# A minibinder against an Imperialibacter lipoprotein

The starting design is a 69-residue minibinder with three helices, resting against a helical surface of a putative lipoprotein from Imperialibacter. Every structure and binding effect described here is a computational prediction, not a measurement.

Target sequence: MKNVFWSLGGLFFISLFGCSNKEEIPVGVVEPQRMISILTDIHQLETEVASLKLTYDSSTALYKQQQQLLFDKHNVSDSVYTHSFEYYLEHVEMLDKIYAAVVDSLSVRRNMGPRKEPEESGESL

Starting binder: NDELRERLAGFVFPSLIRAMSIIKRALKEAEEDEDEDEEEKEKKRKKLEKILDLIVDIIERLIPALLGQ

The two are predicted to dock like this:
């Protein structure tokens, strides 16, 4: 009597465990993938507000209002975001990787966000 | 030039400039802490300076991604 059938389940379990990432994020800290999305939106918002050329007080009020909507969109509170950002500031290697992804996301949006079909009339120019 | 870059960063990235201000204040407080020995002060200073260097590098990478320069 052998546990041959049991071995199939064990092999599958071992393979899943061996492929997981080893980096552990404390409870209450936003995970890197979510942090990338939040920071991408924050820096885009900052740029959009700056482009409006408002007074300092008006820009600050608009930014605060829009930042709250952004946190609501991401299901994160201001305090959790702030705590998470401070955590990553103390973990510079992780923050550097997060911001490399943020820069890449912003670069893609800039090149492809307002994409018009280049095949429209006149593309044979 | 450094003056133009500093003005752009302060105008466009207030969140990062605020973070730099917090770290600079922490550096000043660490230097003025009379209860810690010099070895611990130096460790704190090096850590905080490394964070400042990262923030500057982030700003320099964000500018072309957002502003197309």
């Amino acid at each position: 009597m052998k546990n041959v059938f049991w071995s199939l389940g064990g092999l599958f379990f071992i393979s899943l465990f061996g492929c997981s990432n080893k980096e552990e994020i404390p409870v209450g800290v936003v995970e890197p993938q979510r942090m990338i999305s939040i920071l991408t939106d924050i820096h885009q918002l900052e740029t959009e507000v700056a482009s409006l050329k408002l007074t300092y007080d008006s820009s600050t009020a608009l930014y605060k209002q829009q930042q709250q909507l952004l946190f609501d969109k991401h299901n994160v509170s201001d305090s959790v975001y702030t705590h998470s950002f401070e955590y990553y500031l103390e973990h510079v290697e992780m923050l550097d990787k997060i911001y490399a992804a943020v820069v890449d996301s912003l670069s893609v949006r800039r090149n492809m966000g307002p994409r018009k079909e280049p095949e429209e009339s006149g593309e044979s120019l | 030039n450094d003056e133009l870059r500093e003005r752009l960063a302060g105008f466009v990235f207030p969140s990062l400039i605020r973070a730099m201000s917090i770290i600079k204040r922490a550096l000043k407080e660490a230097e003025e802490d009379e209860d810690e020995d010099e070895e611990e002060k130096e460790k704190k200073r090096k850590k905080l300076e490394k964070i400042l260097d990262l923030i500057v590098d982030i700003i320099e990478r964000l500018i072309p991604a957002l502003l197309g320069q």

The binder's third helix lays Ile51, Leu54, Ile58, Leu62 and Leu66 along a largely hydrophobic strip that includes target Leu89, Val92, Leu95, Tyr99 and Leu106. On its second helix, Ser15 hydrogen-bonds to target Glu46. Each trial edits the incumbent, the best binder so far.

## The hydrophobic strip and the target's Glu46 patch

Trial 1. What do P14V, L54R and L62E do to binding? Pro14 touches target Glu46, Leu54 meets target Val92, Leu95 and Asp96, and Leu62 meets target His43 and Tyr99.

Prediction: Reduced binding, so the starting design stays. No reliable pose emerges. Charges probably suit the hydrophobic strip poorly, though no edit is tested alone.

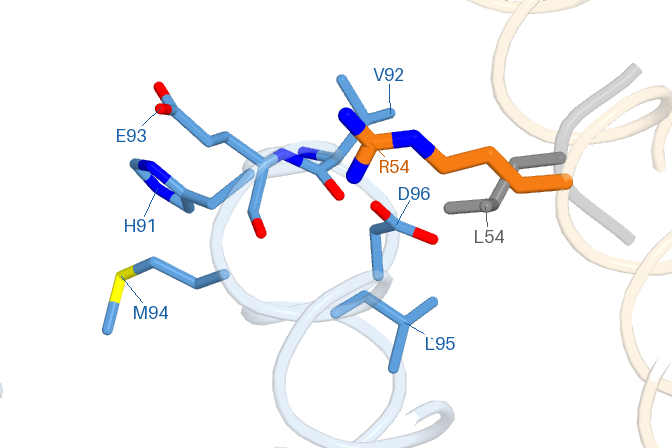
L54R laid onto the earlier pose near target Val92, Leu95 and Asp96, with the old side chain gray, the new orange and target residues blue. In every panel, a dashed line is a polar contact in that particular model; the discussion ignores those that don't recur across predictions.

Trial 2. Do V12N and I51F disrupt association? Val12 grazes target Glu46, Thr47 and Ala50, while Ile51 rests on target Leu89 and Val92.

Prediction: Yes, association is disrupted, and both edits are dropped. The binder cannot be placed with confidence, leaving the cause unclear.

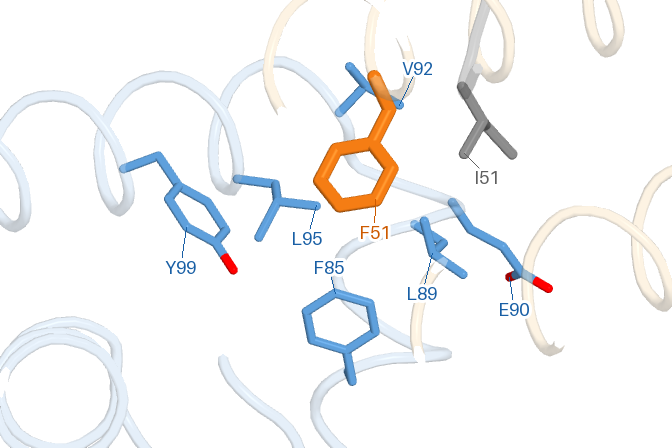
I51F near target Leu89 and Val92.

Trial 3. Do V12M and S15D compromise recognition? Val12 makes only glancing contact, and Ser15 hydrogen-bonds to target Glu46.

Prediction: No, recognition improves, and both edits are kept. Met12 lies against target Glu46 and Thr47, Asp15 hydrogen-bonds to target Tyr81, and binder Leu16 moves from target His43 to Phe85. Methionine's reach and aspartate's hydrogen-bond acceptors may both contribute.

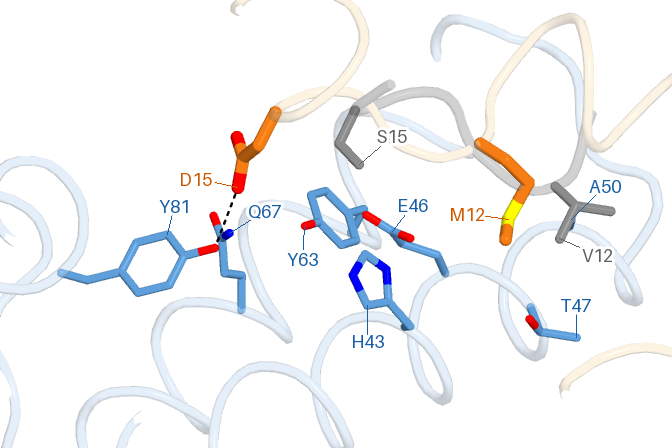
S15D and V12M near target Glu46, Thr47 and Tyr81.

Trial 4. Are A26G and I51L harmful or helpful to the complex? Ala26 has no lasting contact, and Ile51 touches target Leu89.

Prediction: Helpful, and both carry forward. Gly26 stays off the interface, Leu51 still touches target Leu89, and binder Leu16 gains target Tyr99. Leucine's different branching may ease packing, but the contacts offer little explanation.

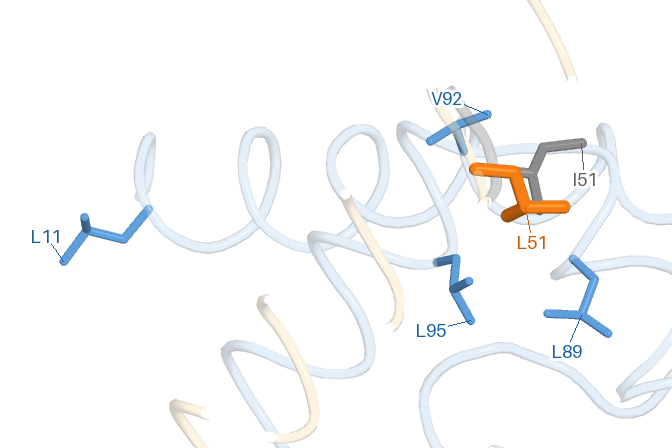
I51L near target Leu89, Val92 and Leu95.

Trial 5. Would P14F, I17R and E36M make a poorer binder? Pro14 rests on target Glu46 and Tyr63, while Ile17 and Glu36 lack stable target contacts.

Prediction: No, a better one, which becomes the incumbent. Phe14 meets target Tyr63 and forms a backbone hydrogen bond to Glu46, plausibly using the amide hydrogen that proline lacks. Arg17 and Met36 remain unengaged, while binder Lys47 gains a salt bridge to target Glu90.

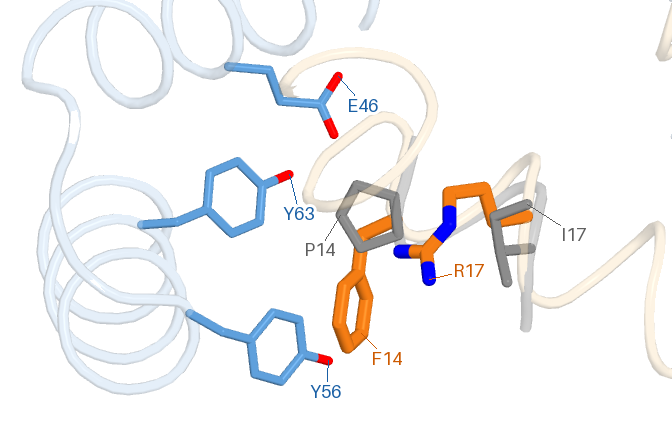
P14F and I17R with target Glu46, Tyr56 and Tyr63.

## Along the third helix

Trial 6. How do K47N and L51H affect binding? Lys47 pairs with target Glu90, and Leu51 touches target Leu89 and Val92.

Prediction: Essentially unaltered binding, so the incumbent stays. Asn47 loses the salt bridge, but His51 touches target Val92 and hydrogen-bonds to the Leu89 backbone, perhaps compensating.

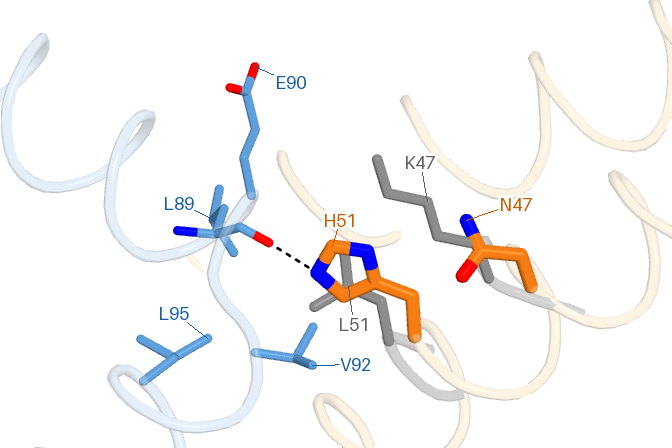
L51H and K47N near target Leu89, Glu90 and Val92.

Trial 7. Do R61D and A65H disrupt association? Arg61 forms a salt bridge with target Asp96 and touches Val103, while Ala65 meets target Leu106.

Prediction: Yes, association weakens, and neither edit is kept. His65 adds hydrogen bonds to target Ser107 and Arg110, but Asp61 only brushes target Val103. Trading the salt bridge for an acid near target Asp96 may outweigh those gains.

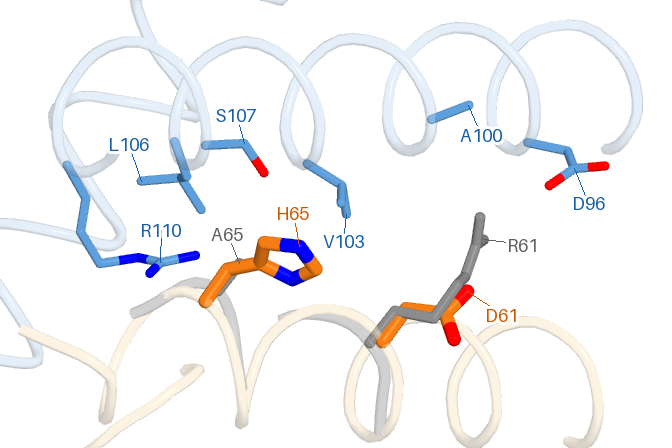
A65H and R61D near target Asp96, Val103 and Ser107.

## The target's Tyr81 and Phe85 patch

Trial 8. Do D15I, A65G and G68Q compromise recognition? Asp15 hydrogen-bonds to target Tyr81 and touches Phe85, Ala65 meets target Leu106, and Gly68 grazes target Arg110.

Prediction: Yes, severely, and the incumbent stands. The binder shifts, Ile15 touches only target Phe85, and Gly65 and Gln68 hold no contacts. The lost hydrogen bond and a helix loosened by glycine are plausible causes.

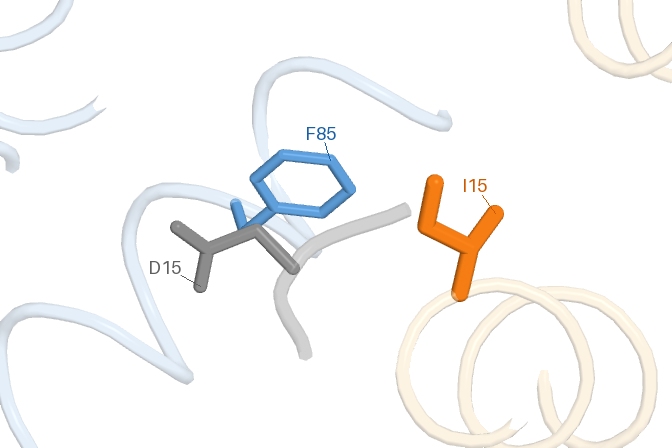
D15I near target Phe85, with the old binder laid onto the new pose.

Trial 9. Are D15P, L54Q and A65S harmful or helpful? Asp15 engages target Tyr81 and Phe85, Leu54 covers target Val92, Leu95 and Asp96, and Ala65 meets target Leu106.

Prediction: Harmful, so all are dropped. Pro15 nestles against target Leu39, Ile42, His43 and Phe85 without the Tyr81 bond, and Gln54 retains only target Val92. These losses seem to outweigh new hydrogen bonds from Ser65 to target Val103 and Ser107.

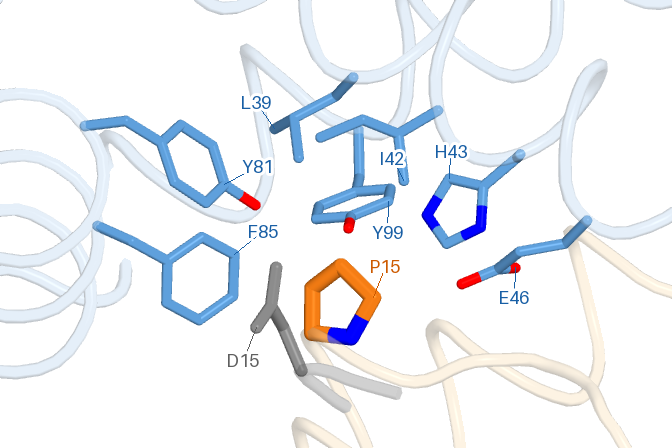
D15P near target Ile42, His43, Tyr81 and Phe85.

Trial 10. Would D15M, K47Y and Q69R make a poorer binder? Asp15 bonds to target Tyr81, Lys47 pairs with target Glu90, and Gln69 has no regular partner.

Prediction: Yes, a far poorer one, which is discarded. In a shifted pose, Tyr47 hydrogen-bonds to the target backbone at Leu89 and Glu90, Met15 touches target Phe85, and Arg69 stays free. Losing the bond to target Tyr81 is again a likely contributor.

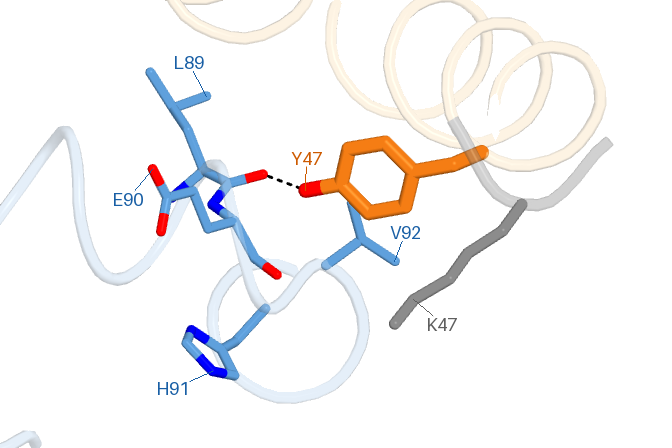
K47Y near target Leu89, Glu90 and Val92, with the old binder laid onto the new pose.

## The first helix

Trial 11. What do L4R and L51F do to binding? Leu4 rests on target Ala50 and Ser51, and Leu51 on target Leu89 and Val92.

Prediction: Reduced binding, so the incumbent remains. Arg4 disengages, possibly repelled by target Lys53. Phe51 keeps leucine's partners, but its bulk may disturb its neighbours, since binder Lys47 loses target Glu90 and binder Leu54 loses target Leu95.

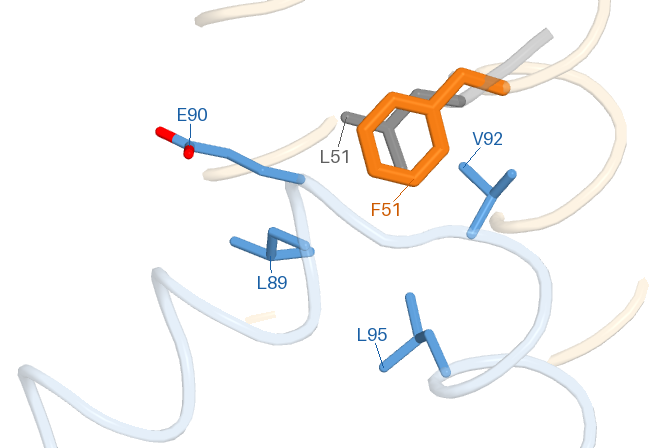
L51F near target Leu89, Glu90, Val92 and Leu95.

Trial 12. Do L4E, F11E and R18E disrupt association? Leu4 touches target Ala50 and Ser51, Phe11 lies against target Tyr56, and Arg18 has no lasting contact.

Prediction: No, association is promoted, and all three are kept. Glu4 forms a salt bridge with target Lys53, Glu11 merely skims target Ala50, and Glu18 stays unengaged. The charge pair may more than repay the lost aromatic contact, though its share is not isolated.

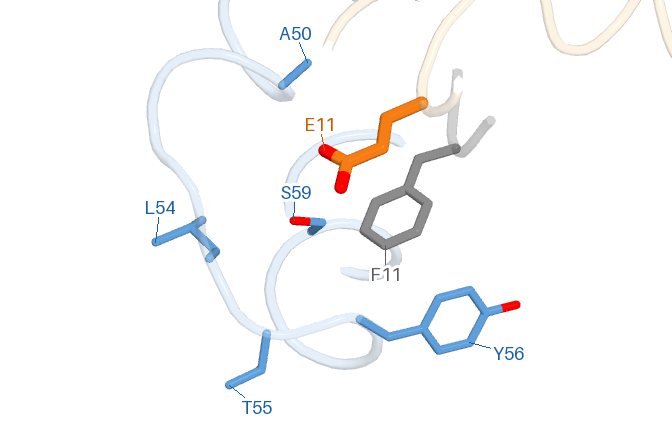
F11E near target Ala50 and Tyr56.

## The target's Val103 to Arg110 stretch

Trial 13. Do F13N, L51V and A65Y compromise recognition? The Phe13 backbone bonds to target Glu46, Leu51 touches target Leu89 and Val92, and Ala65 meets target Leu106.

Prediction: Yes, greatly, and none is kept. Val51 retains its partners, Asn13 loses the backbone bond, and Tyr65 spreads across target Val103, Leu106, Ser107 and Arg110. The binder shifts and Glu4 leaves target Lys53, perhaps because the large ring displaces it or the loop loosens.

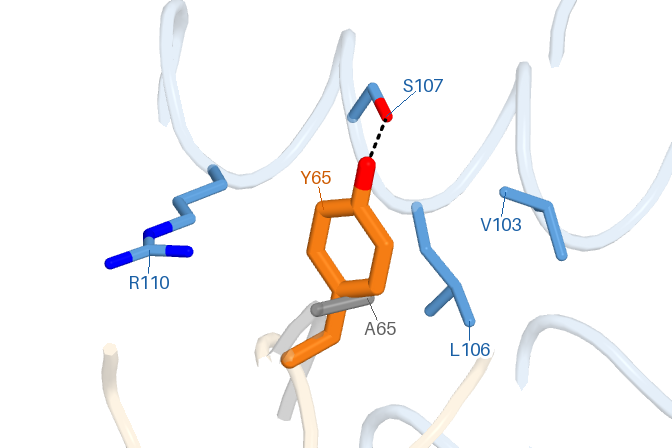
A65Y near target Val103, Leu106, Ser107 and Arg110, with the old binder laid onto the new pose.

Trial 14. Are L8M, P64D and A65V harmful or helpful? Leu8 touches target Ala50, Pro64 grazes target Arg110, and Ala65 meets target Leu106.

Prediction: Roughly neutral, so the incumbent stays. Met8 adds target Ser51, and Val65 adds target Val103 and Ser107. The backbones of binder Asp64 and Gly68 bond to target Arg110 as binder Leu66 lets go, suggesting an even exchange.

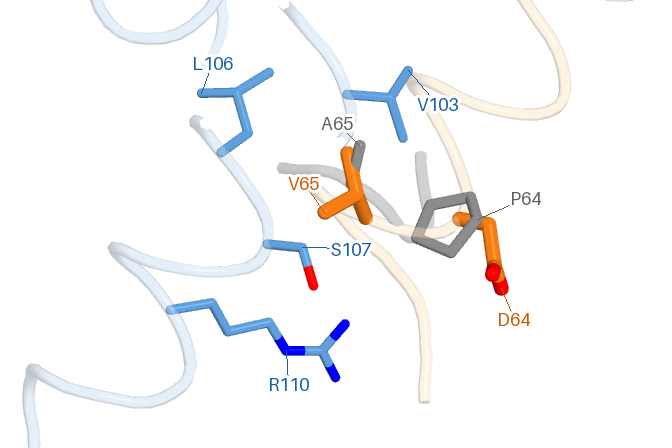
A65V and P64D near target Leu106, Ser107 and Arg110.

Trial 15. Would A19R and A65H make a poorer binder? Ala19 sits against target Leu89, and Ala65 against target Leu106.

Prediction: Yes, a much poorer one, and both edits are dropped. Arg19 hydrogen-bonds to target Thr82 and touches Phe85, while His65 bonds to target Ser107 and Arg110. The binder shifts, losing its salt bridge to target Lys53. Both sites may be too tight for large side chains.

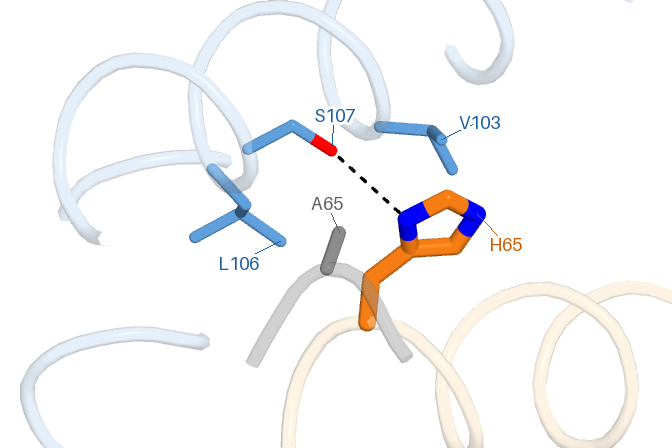
A65H near target Val103, Leu106 and Ser107.

Trial 16. How do F14P, R25E and A65V affect binding? Phe14 bonds to target Glu46 and touches Tyr63, Arg25 is unengaged, and Ala65 meets target Leu106.

Prediction: Reduced binding, so the incumbent holds. Pro14 keeps both partners but cannot donate the backbone hydrogen bond, the likeliest cost. Glu25 stays free, Val65 adds target Val103 and Ser107, and binder Leu66 loses its bond to target Arg110.

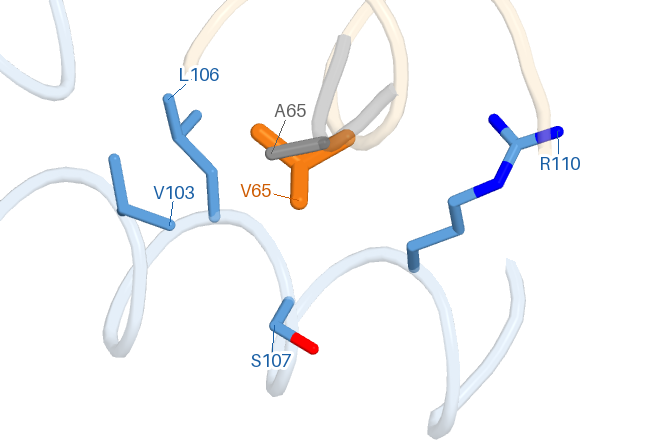
A65V near target Val103, Leu106, Ser107 and Arg110.

## The whole interface

The best design comes from trial 12 and carries L4E, F11E, V12M, P14F, S15D, I17R, R18E, A26G, E36M and I51L. It is predicted to bind far better than the start, with a confidently modelled interface.

Final binder: NDEERERLAGEMFFDLREAMSIIKRGLKEAEEDEDMDEEEKEKKRKKLEKLLDLIVDIIERLIPALLGQ

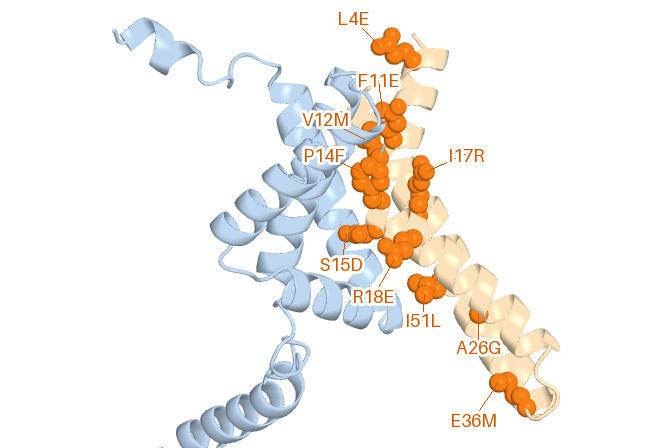
The final complex, with the target pale blue, the binder pale orange and side chains that differ from the start as orange spheres.

What does this target want? Because edits came in groups, individual preferences are inferences. The predictions favor aliphatic side chains at binder positions 51, 54, 58, 62 and 66 along the hydrophobic strip, supported by binder Leu16. They favor Met12 against target Glu46 and Thr47, backbone hydrogen bonds from positions 13 and 14 to target Glu46, and Asp15 bonded to target Tyr81. Binder Glu4, Lys47 and Arg61 complement target Lys53, Glu90 and Asp96 respectively, although the Lys47 bridge appears replaceable.

The predictions disfavor designs with polar or charged residues at binder positions 54 and 62, an acid at 61, proline at 14, nonpolar replacements for Asp15, or bulky groups at 19 and 65. Added contacts tend not to help when they cost existing ones or shift the pose.